Designing a nanobody against an Enterococcus YokE-like PH domain-containing protein

Target, the YokE-like PH domain-containing protein: MLITKKWMDRLTGPYRSSGMFRCLAESQSLDSISSKVILLIDETKVTILFLNFFQTKVIDHLTYERTVIEEEQVALGGGLSVVWRFSAGRKHWRFRIMKKIIPLGDEQREFLMQLE

Starting nanobody, numbered sequentially along the chain: EVQLVESGGGVVQPGGSLRLSCAASGFTLSRALNYWYRQAAGIERELIASIHINGYIEYVDSVKGRFTISRDNSENTMYLQMNSLRAEDTGLYYCAAKRNTSEGSSSYWGQGTLVTVSS

A model of the two together, with the target as the first chain:
Amino acid sequence: MLITKKWMDRLTGPYRSSGMFRCLAESQSLDSISSKVILLIDETKVTILFLNFFQTKVIDHLTYERTVIEEEQVALGGGLSVVWRFSAGRKHWRFRIMKKIIPLGDEQREFLMQLE
Amino acid sequence: EVQLVESGGGVVQPGGSLRLSCAASGFTLSRALNYWYRQAAGIERELIASIHINGYIEYVDSVKGRFTISRDNSENTMYLQMNSLRAEDTGLYYCAAKRNTSEGSSSYWGQGTLVTVSS
Repeated sequence: MLITKKWMDRLTGPYRSSGMFRCLAESQSLDSISSKVILLIDETKVTILFLNFFQTKVIDHLTYERTVIEEEQVALGGGLSVVWRFSAGRKHWRFRIMKKIIPLGDEQREFLMQLE
Repeated sequence: EVQLVESGGGVVQPGGSLRLSCAASGFTLSRALNYWYRQAAGIERELIASIHINGYIEYVDSVKGRFTISRDNSENTMYLQMNSLRAEDTGLYYCAAKRNTSEGSSSYWGQGTLVTVSS
């Protein structure tokens, strides 16, 4: 499966909201049902879209109000990535986010700017 | 110690059936992503079936309708039922798992079990 803006639009379409930012990430979280996720963030919410192995569909999702997010940390993950950690709903989340994925243009960078 | 041990491989004629088993120890399969891969001679390993933690199952197109992945949680064992076997199914079959922990994720592989489909 090719990762492109069309691919991103197709998978995120049912979850789109005004002012939303999105990125592809690897989940390293105990509570994650999949290895690859799309993260969505707007002013009020964080949504985790869990992808199937072939990255062709969303197989589950989870949404948190940003007000319930605690222990948030953003750290460099080796120069090319950022690790984003937080706790919400008694769950602990850890995502590795590549700073650049060329066919996604600025999606990764624009998302990461919202975490700073 | 984490281990995955495959069994059930063998020689079978075209159209025949085999059931592979993958017994896990040192971790709980239902709390991990579970996979079956295969590798034919001279080719990279390919994913053929998976079970996600929420129970979502998927197959590569070439085995859909012929292979069935399942798991027995009481035995901590995953299975691959292979029906209507073809010569191109010949290869080394691996089970694999990806565990996520608070410190990151780890992947584990079995040693493989050989399936030969020949007349």

All structures and effects on binding described here are computed predictions, not measurements.

1. Is it correct to say that L33I in CDR1 with H52Y in CDR2 outperforms the starting design? Result: Yes, predicted binding is far better, and both edits are carried forward. The start has no reliable placement on the target. Now binder Ile33 rests against target Ser34, while binder Tyr52 packs against target Ser34, Asn52 and Ile59 and hydrogen-bonds to the backbone of target Phe53. Tyrosine's ring and hydroxyl plausibly suit this partly polar patch, but either edit could be responsible.

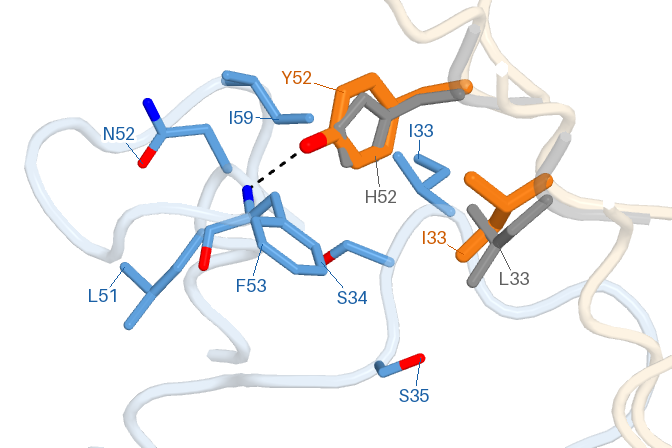
H52Y and L33I near target Ser34, Asn52, Phe53 and Ile59, with old side chains gray, new ones orange and target residues blue. Throughout, dashed lines are the polar contacts of just the one model drawn; the text counts only contacts that most of the models share.

2. What does N100L in CDR3 do to predicted affinity? Result: It reduces it. Binder Asn100 lies against target Gln28 and Ser29, hydrogen-bonding to the latter's backbone. Leucine, whose side chain cannot hydrogen-bond, instead meets target Ser32 and Ser35 and forms a backbone-to-backbone bond with target Leu30. Binder Arg31 and Ile53 also lose hold of target Asp31, suggesting that the disturbance spreads.

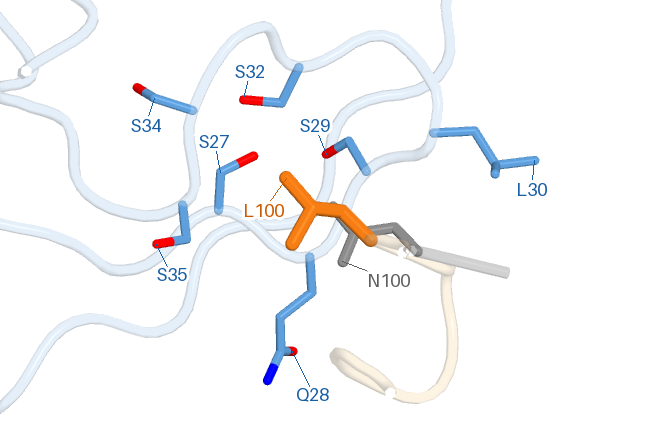
N100L beside target Gln28, Ser29, Leu30, Ser32 and Ser35.

3. Does N54K in CDR2 damage modelled binding? Result: It does, severely. Binder Asn54 touches target Ile33 and hydrogen-bonds to target Asp60 and the backbone of target Ile59. With lysine, no convincing complex emerges. A positive charge near aspartate looks attractive, but the site probably needs the short amide's geometry.

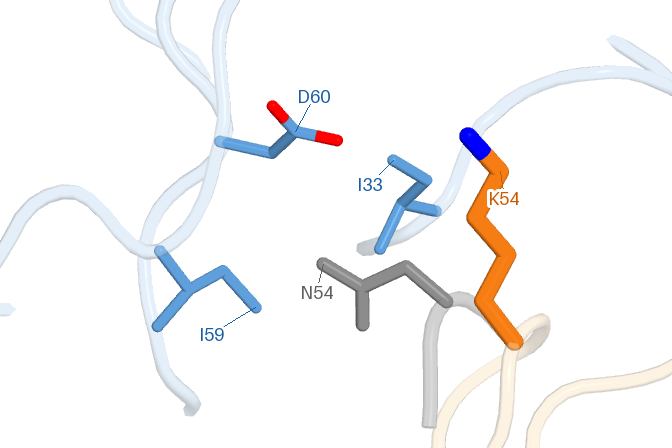
N54K beside target Ile33, Ile59 and Asp60.

4. Would Y52R with T101A tighten or loosen the predicted grip? Result: Loosen it greatly, leaving the binding position uncertain. Binder Thr101 in CDR3 only grazes target Gln28 and Leu30, whereas binder Tyr52 is well packed. Trading that ring for a flexible, charged chain is the likelier cause, though the pairing prevents certainty.

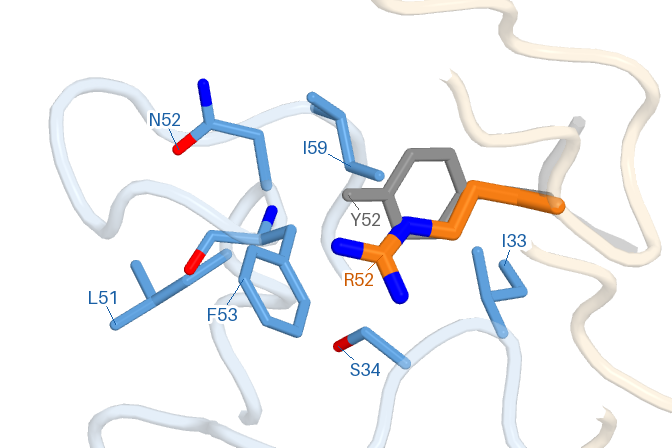
Y52R among target Ser34, Asn52, Phe53 and Ile59.

5. Does R31I with N100T weaken the computed interaction? Result: Yes, sharply, and the binder cannot be reliably placed. Isoleucine cannot reproduce the salt bridge from binder Arg31 in CDR1 to target Asp31, and threonine may be too short to reach the backbone of target Ser29. Either change, or both, could explain the fall.

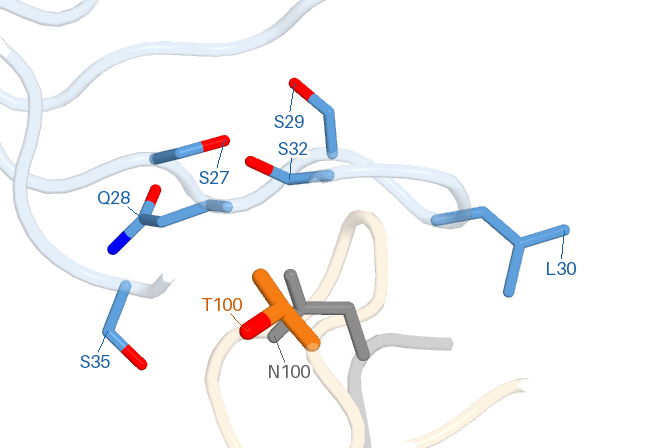
N100T beside target Gln28, Ser29 and Leu30.

6. If we introduce Y52W and T101E, should we expect the binder to improve? Result: No, expect a steep decline, with no dependable bound structure. Tryptophan is bulkier than tyrosine and lacks its hydroxyl, so it may fit poorly by target Phe53. Glutamate also brings a charge near target Gln28 and Leu30, and the effects cannot be separated.

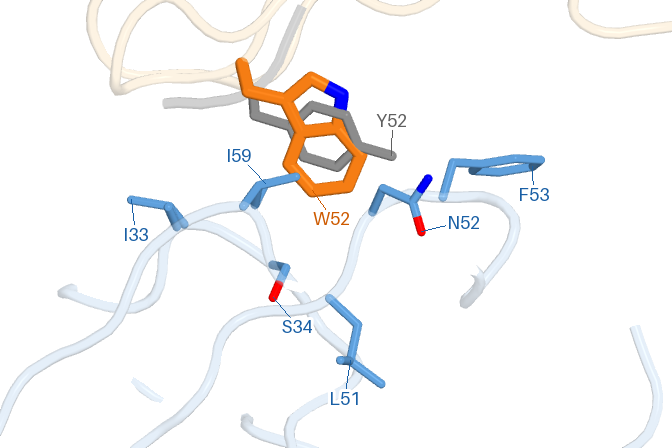
Y52W among target Ser34, Asn52, Phe53 and Ile59.

7. Is it correct to say that R31K with T101S outperforms the best design so far? Result: No, it is predicted to underperform. Binder Ser101 brushes target Gln28 and Leu30 as threonine does, but binder Lys31 fails to keep the salt bridge to target Asp31. Binder Ile53 also leaves that aspartate, and binder Asn100 loses its bond to target Ser29. Positive charge alone seems not to replace arginine's reach and shape.

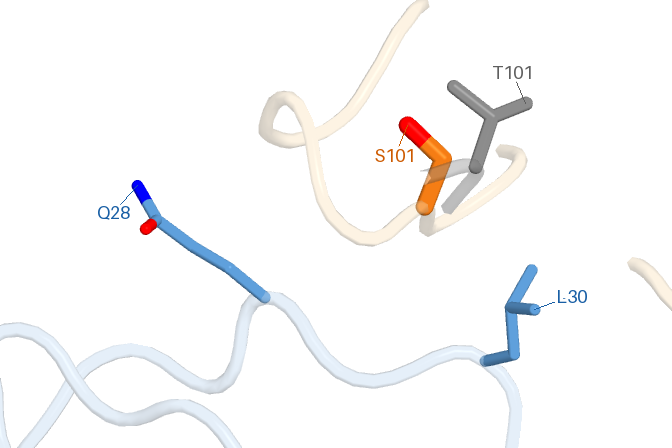
T101S beside target Gln28 and Leu30.

8. What do I33V and N54H together do to predicted affinity? Result: They reduce it greatly, and no clear binding mode remains. Valine shortens the binder side chain resting on target Ser34, while histidine puts a ring where binder Asn54 bonds to target Ile59 and Asp60. This trial alone cannot divide the blame.

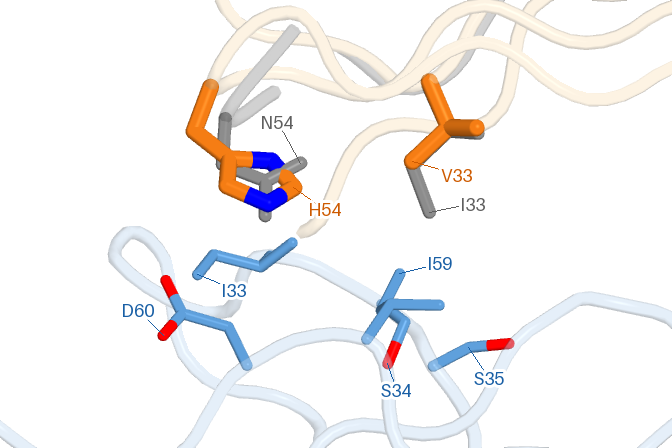
N54H and I33V near target Ile33, Ser34, Ile59 and Asp60.

9. Does Y52F with N100D damage modelled binding? Result: It does; predicted binding suffers. Binder Phe52 keeps the ring's packing but, lacking a hydroxyl, rests on target Phe53 without bonding to its backbone. Binder Asp100 still touches target Ser29 but loses the hydrogen bond. Binder Glu58 gains a bond to the target Phe53 backbone, yet binder Asn54 and Tyr56 lose theirs to target Asp60 and Lys57. Preserving shape without the polar pattern appears insufficient.

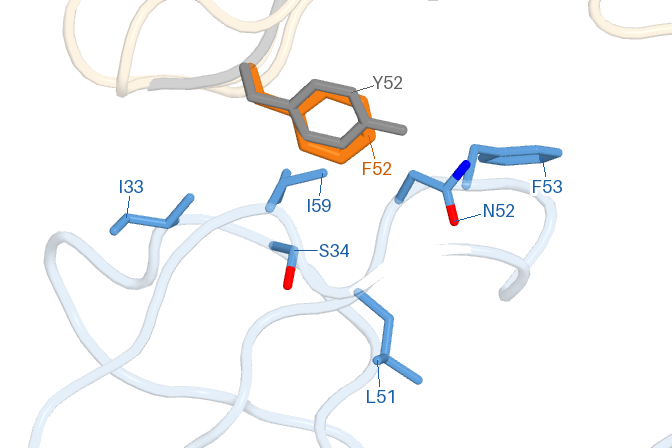
Y52F among target Ser34, Asn52, Phe53 and Ile59.

10. Would N54H alone tighten or loosen the predicted grip? Result: Loosen it greatly, again without a trustworthy placement. This edit is therefore enough to account for trial 8, leaving the effect of I33V unknown. Both lysine and histidine are larger than asparagine, supporting the idea that the space by target Ile59 and Asp60 suits a compact hydrogen-bonding group.

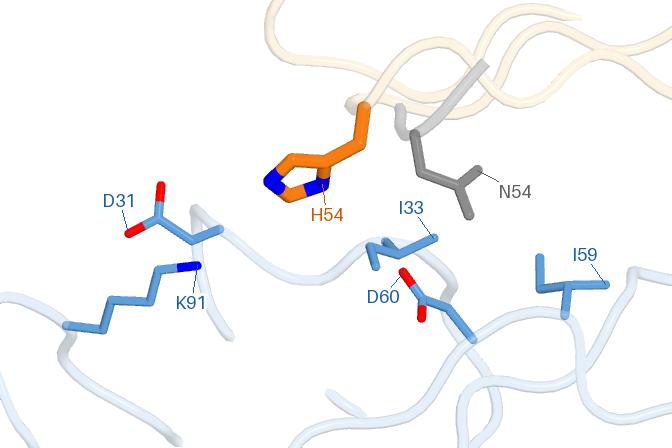
N54H near target Asp31, Ile33, Ile59, Asp60 and Lys91.

11. Does I57T in CDR2 weaken the computed interaction? Result: No, it is essentially unaffected, and the edit is not kept. Neither isoleucine nor threonine makes lasting contact with the target, which probably explains why a smaller, more polar side chain is tolerated.

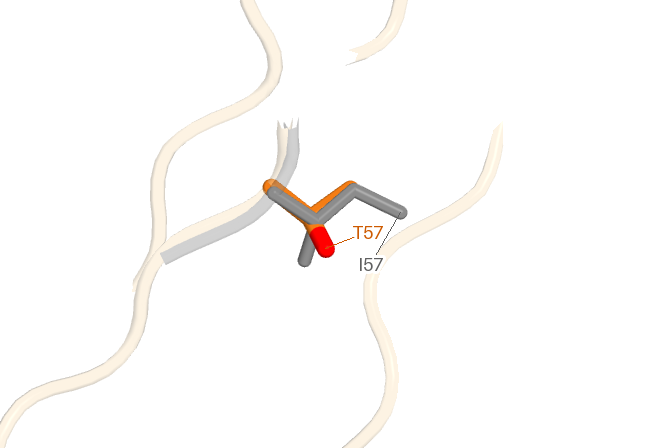
I57T on the binder, with no target residue near enough to draw.

12. If we introduce T28S and I33L in CDR1, should we expect improvement? Result: No, expect a decline. Binder position 28 has no persistent target contact either way, and both isoleucine and leucine at binder position 33 touch target Ser34. The contacts do not explain the loss; isoleucine's branching may fit better, but T28S cannot be excluded.

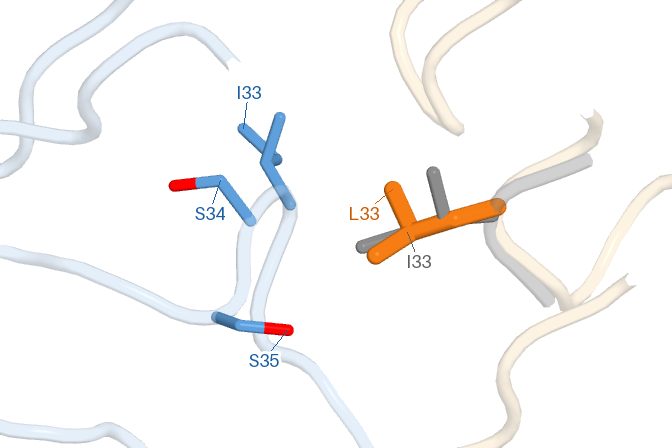
I33L beside target Ile33, Ser34 and Ser35.

13. Is it correct to say that S102E in CDR3 outperforms the best design so far? Result: Yes, predicted binding improves, and the edit is carried forward. Serine and glutamate both make a backbone hydrogen bond to target Arg94, so the contacts offer no clear reason for the gain.

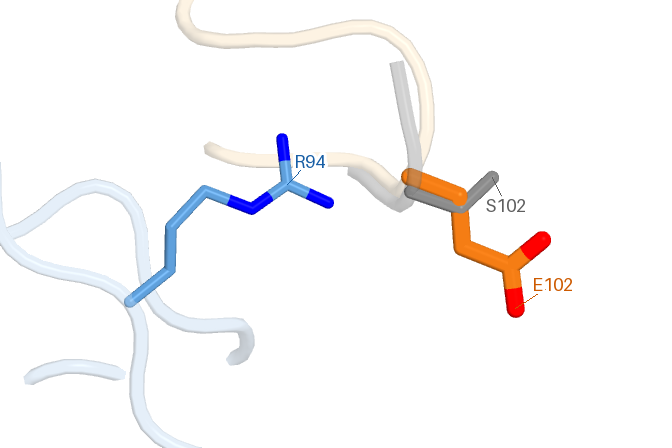
S102E beside target Arg94.

14. What do R31Y and I53V do to predicted affinity? Result: They reduce it. Binder Tyr31 merely skims target Leu30, replacing the salt bridge to target Asp31. In CDR2, binder Val53 touches target Ile33 where isoleucine touches target Asp31. Both edits thus withdraw from the same aspartate, a plausible source of the decline.

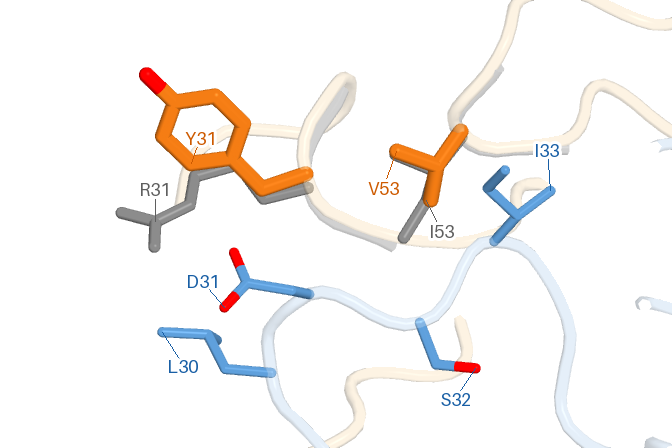
I53V and R31Y near target Leu30, Asp31, Ser32 and Ile33.

15. Does Y56E with E58I in CDR2 damage modelled binding? Result: It does, heavily, and the binder finds no well-defined position. Binder Tyr56 hydrogen-bonds to target Lys57 and lies against target Ile59, while binder Glu58 packs against and hydrogen-bonds to target Asn52. The edits remove an aromatic surface and a polar partner, and either loss could matter.

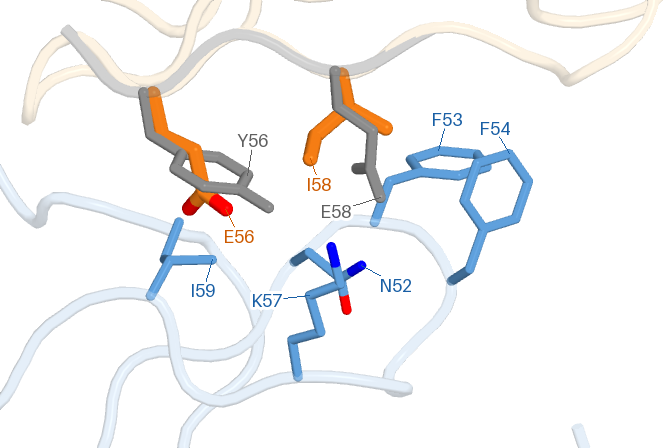
Y56E and E58I overlaid on the earlier design's pose, near target Asn52, Phe54, Lys57 and Ile59.

16. Would I53L with E102R tighten or loosen the predicted grip? Result: Tighten it greatly, and both edits are carried forward. Binder Leu53 packs against target Asp31 as isoleucine does. Binder Arg102 gives up the backbone bond to target Arg94 and only brushes that residue and target Leu30. These contacts do not explain the gain, and neither edit can take sole credit. Evidently, binder position 102 need not be negatively charged.

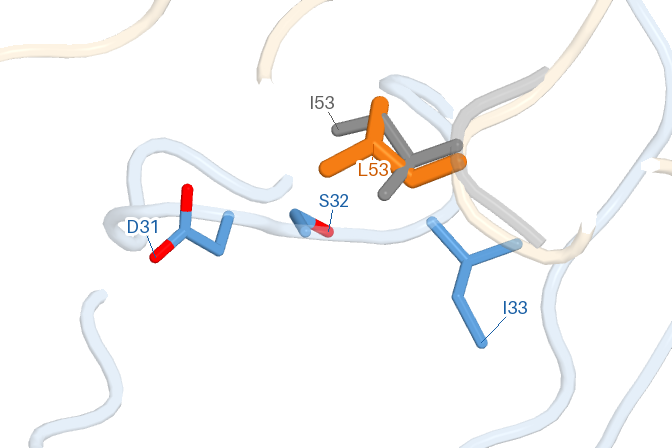
I53L beside target Asp31, Ser32 and Ile33.

17. Does L53Y with Y56W weaken the computed interaction? Result: Yes, drastically, leaving no credible bound arrangement. Both side chains grow. Tyrosine may crowd target Asp31, where binder Leu53 sits, and tryptophan lacks the hydroxyl that binder Tyr56 can offer target Lys57. Either could unsettle CDR2.

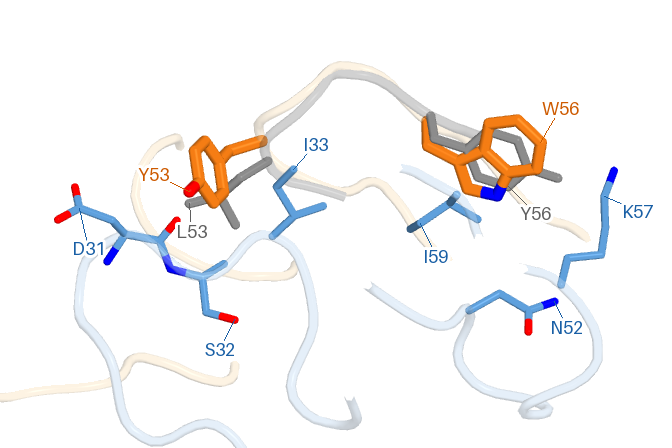
L53Y and Y56W near target Asp31, Ile33, Lys57 and Ile59.

18. If we introduce A32S and I57T, should we expect improvement? Result: No, expect no meaningful change, and neither edit is kept. Neither binder position engages the target consistently, before or after. Binder Leu53 gains packing against target Ser32 and Ile33, showing that added contact need not improve a prediction.

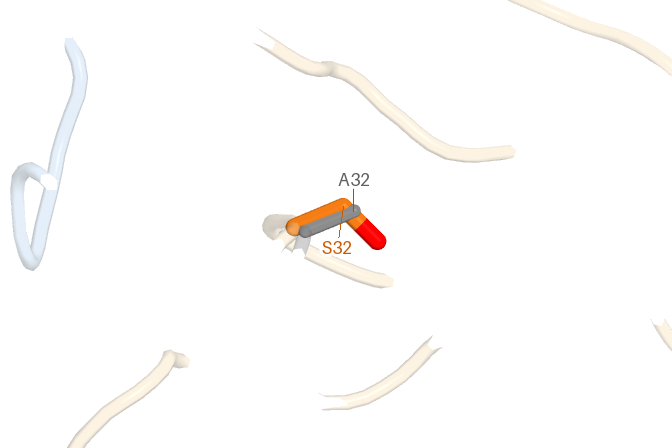
A32S on the binder, with no target residue near enough to draw.

The best design of the series comes from trial 16. It differs from the start by L33I, H52Y, I53L and S102R, and is predicted to bind far better, with a confidently modelled interface.

Final sequence: EVQLVESGGGVVQPGGSLRLSCAASGFTLSRAINYWYRQAAGIERELIASIYLNGYIEYVDSVKGRFTISRDNSENTMYLQMNSLRAEDTGLYYCAAKRNTREGSSSYWGQGTLVTVSS

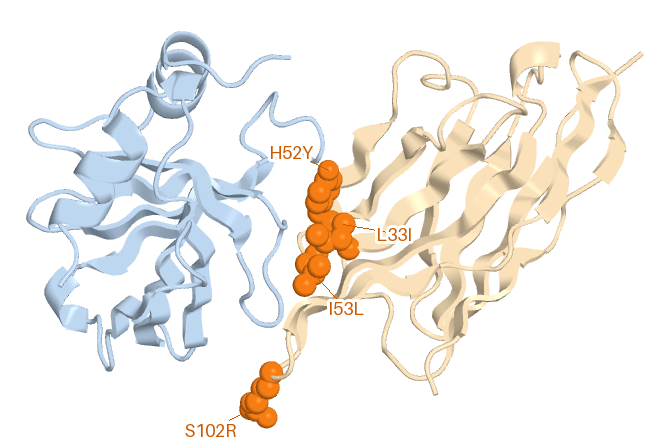
The final complex, with the target pale blue, the binder pale orange and side chains that differ from the start as orange spheres.

The predictions favor a binder whose CDR2 combines packing with well-placed hydrogen bonds. That means binder Tyr52 reaching the target Phe53 backbone, a compact Asn54 bonding to target Ile59 and Asp60, binder Tyr56 spanning target Lys57 and Ile59, and binder Glu58 meeting target Asn52. Around this core, they favor binder Arg31 and the aliphatic Leu53 at target Asp31, binder Ile33 at target Ser34, and the amide of binder Asn100 at target Ser29. The evidence is cleanest for the asparagines, which are each tested by single edits.

The final model also places binder framework residues Leu47 against target Phe53 and Phe54, and Val60 against target Phe54, with binder Lys98 forming a salt bridge to target Glu26, though no trial varies them. Binder positions 32 and 57 appear tolerant, and position 102 accepts either charge. The predictions argue against larger residues at binder position 54 and leucine at 100. Less directly, they argue against replacing either CDR2 tyrosine, placing a bulky ring at binder position 53, or giving up the salt bridge to target Asp31.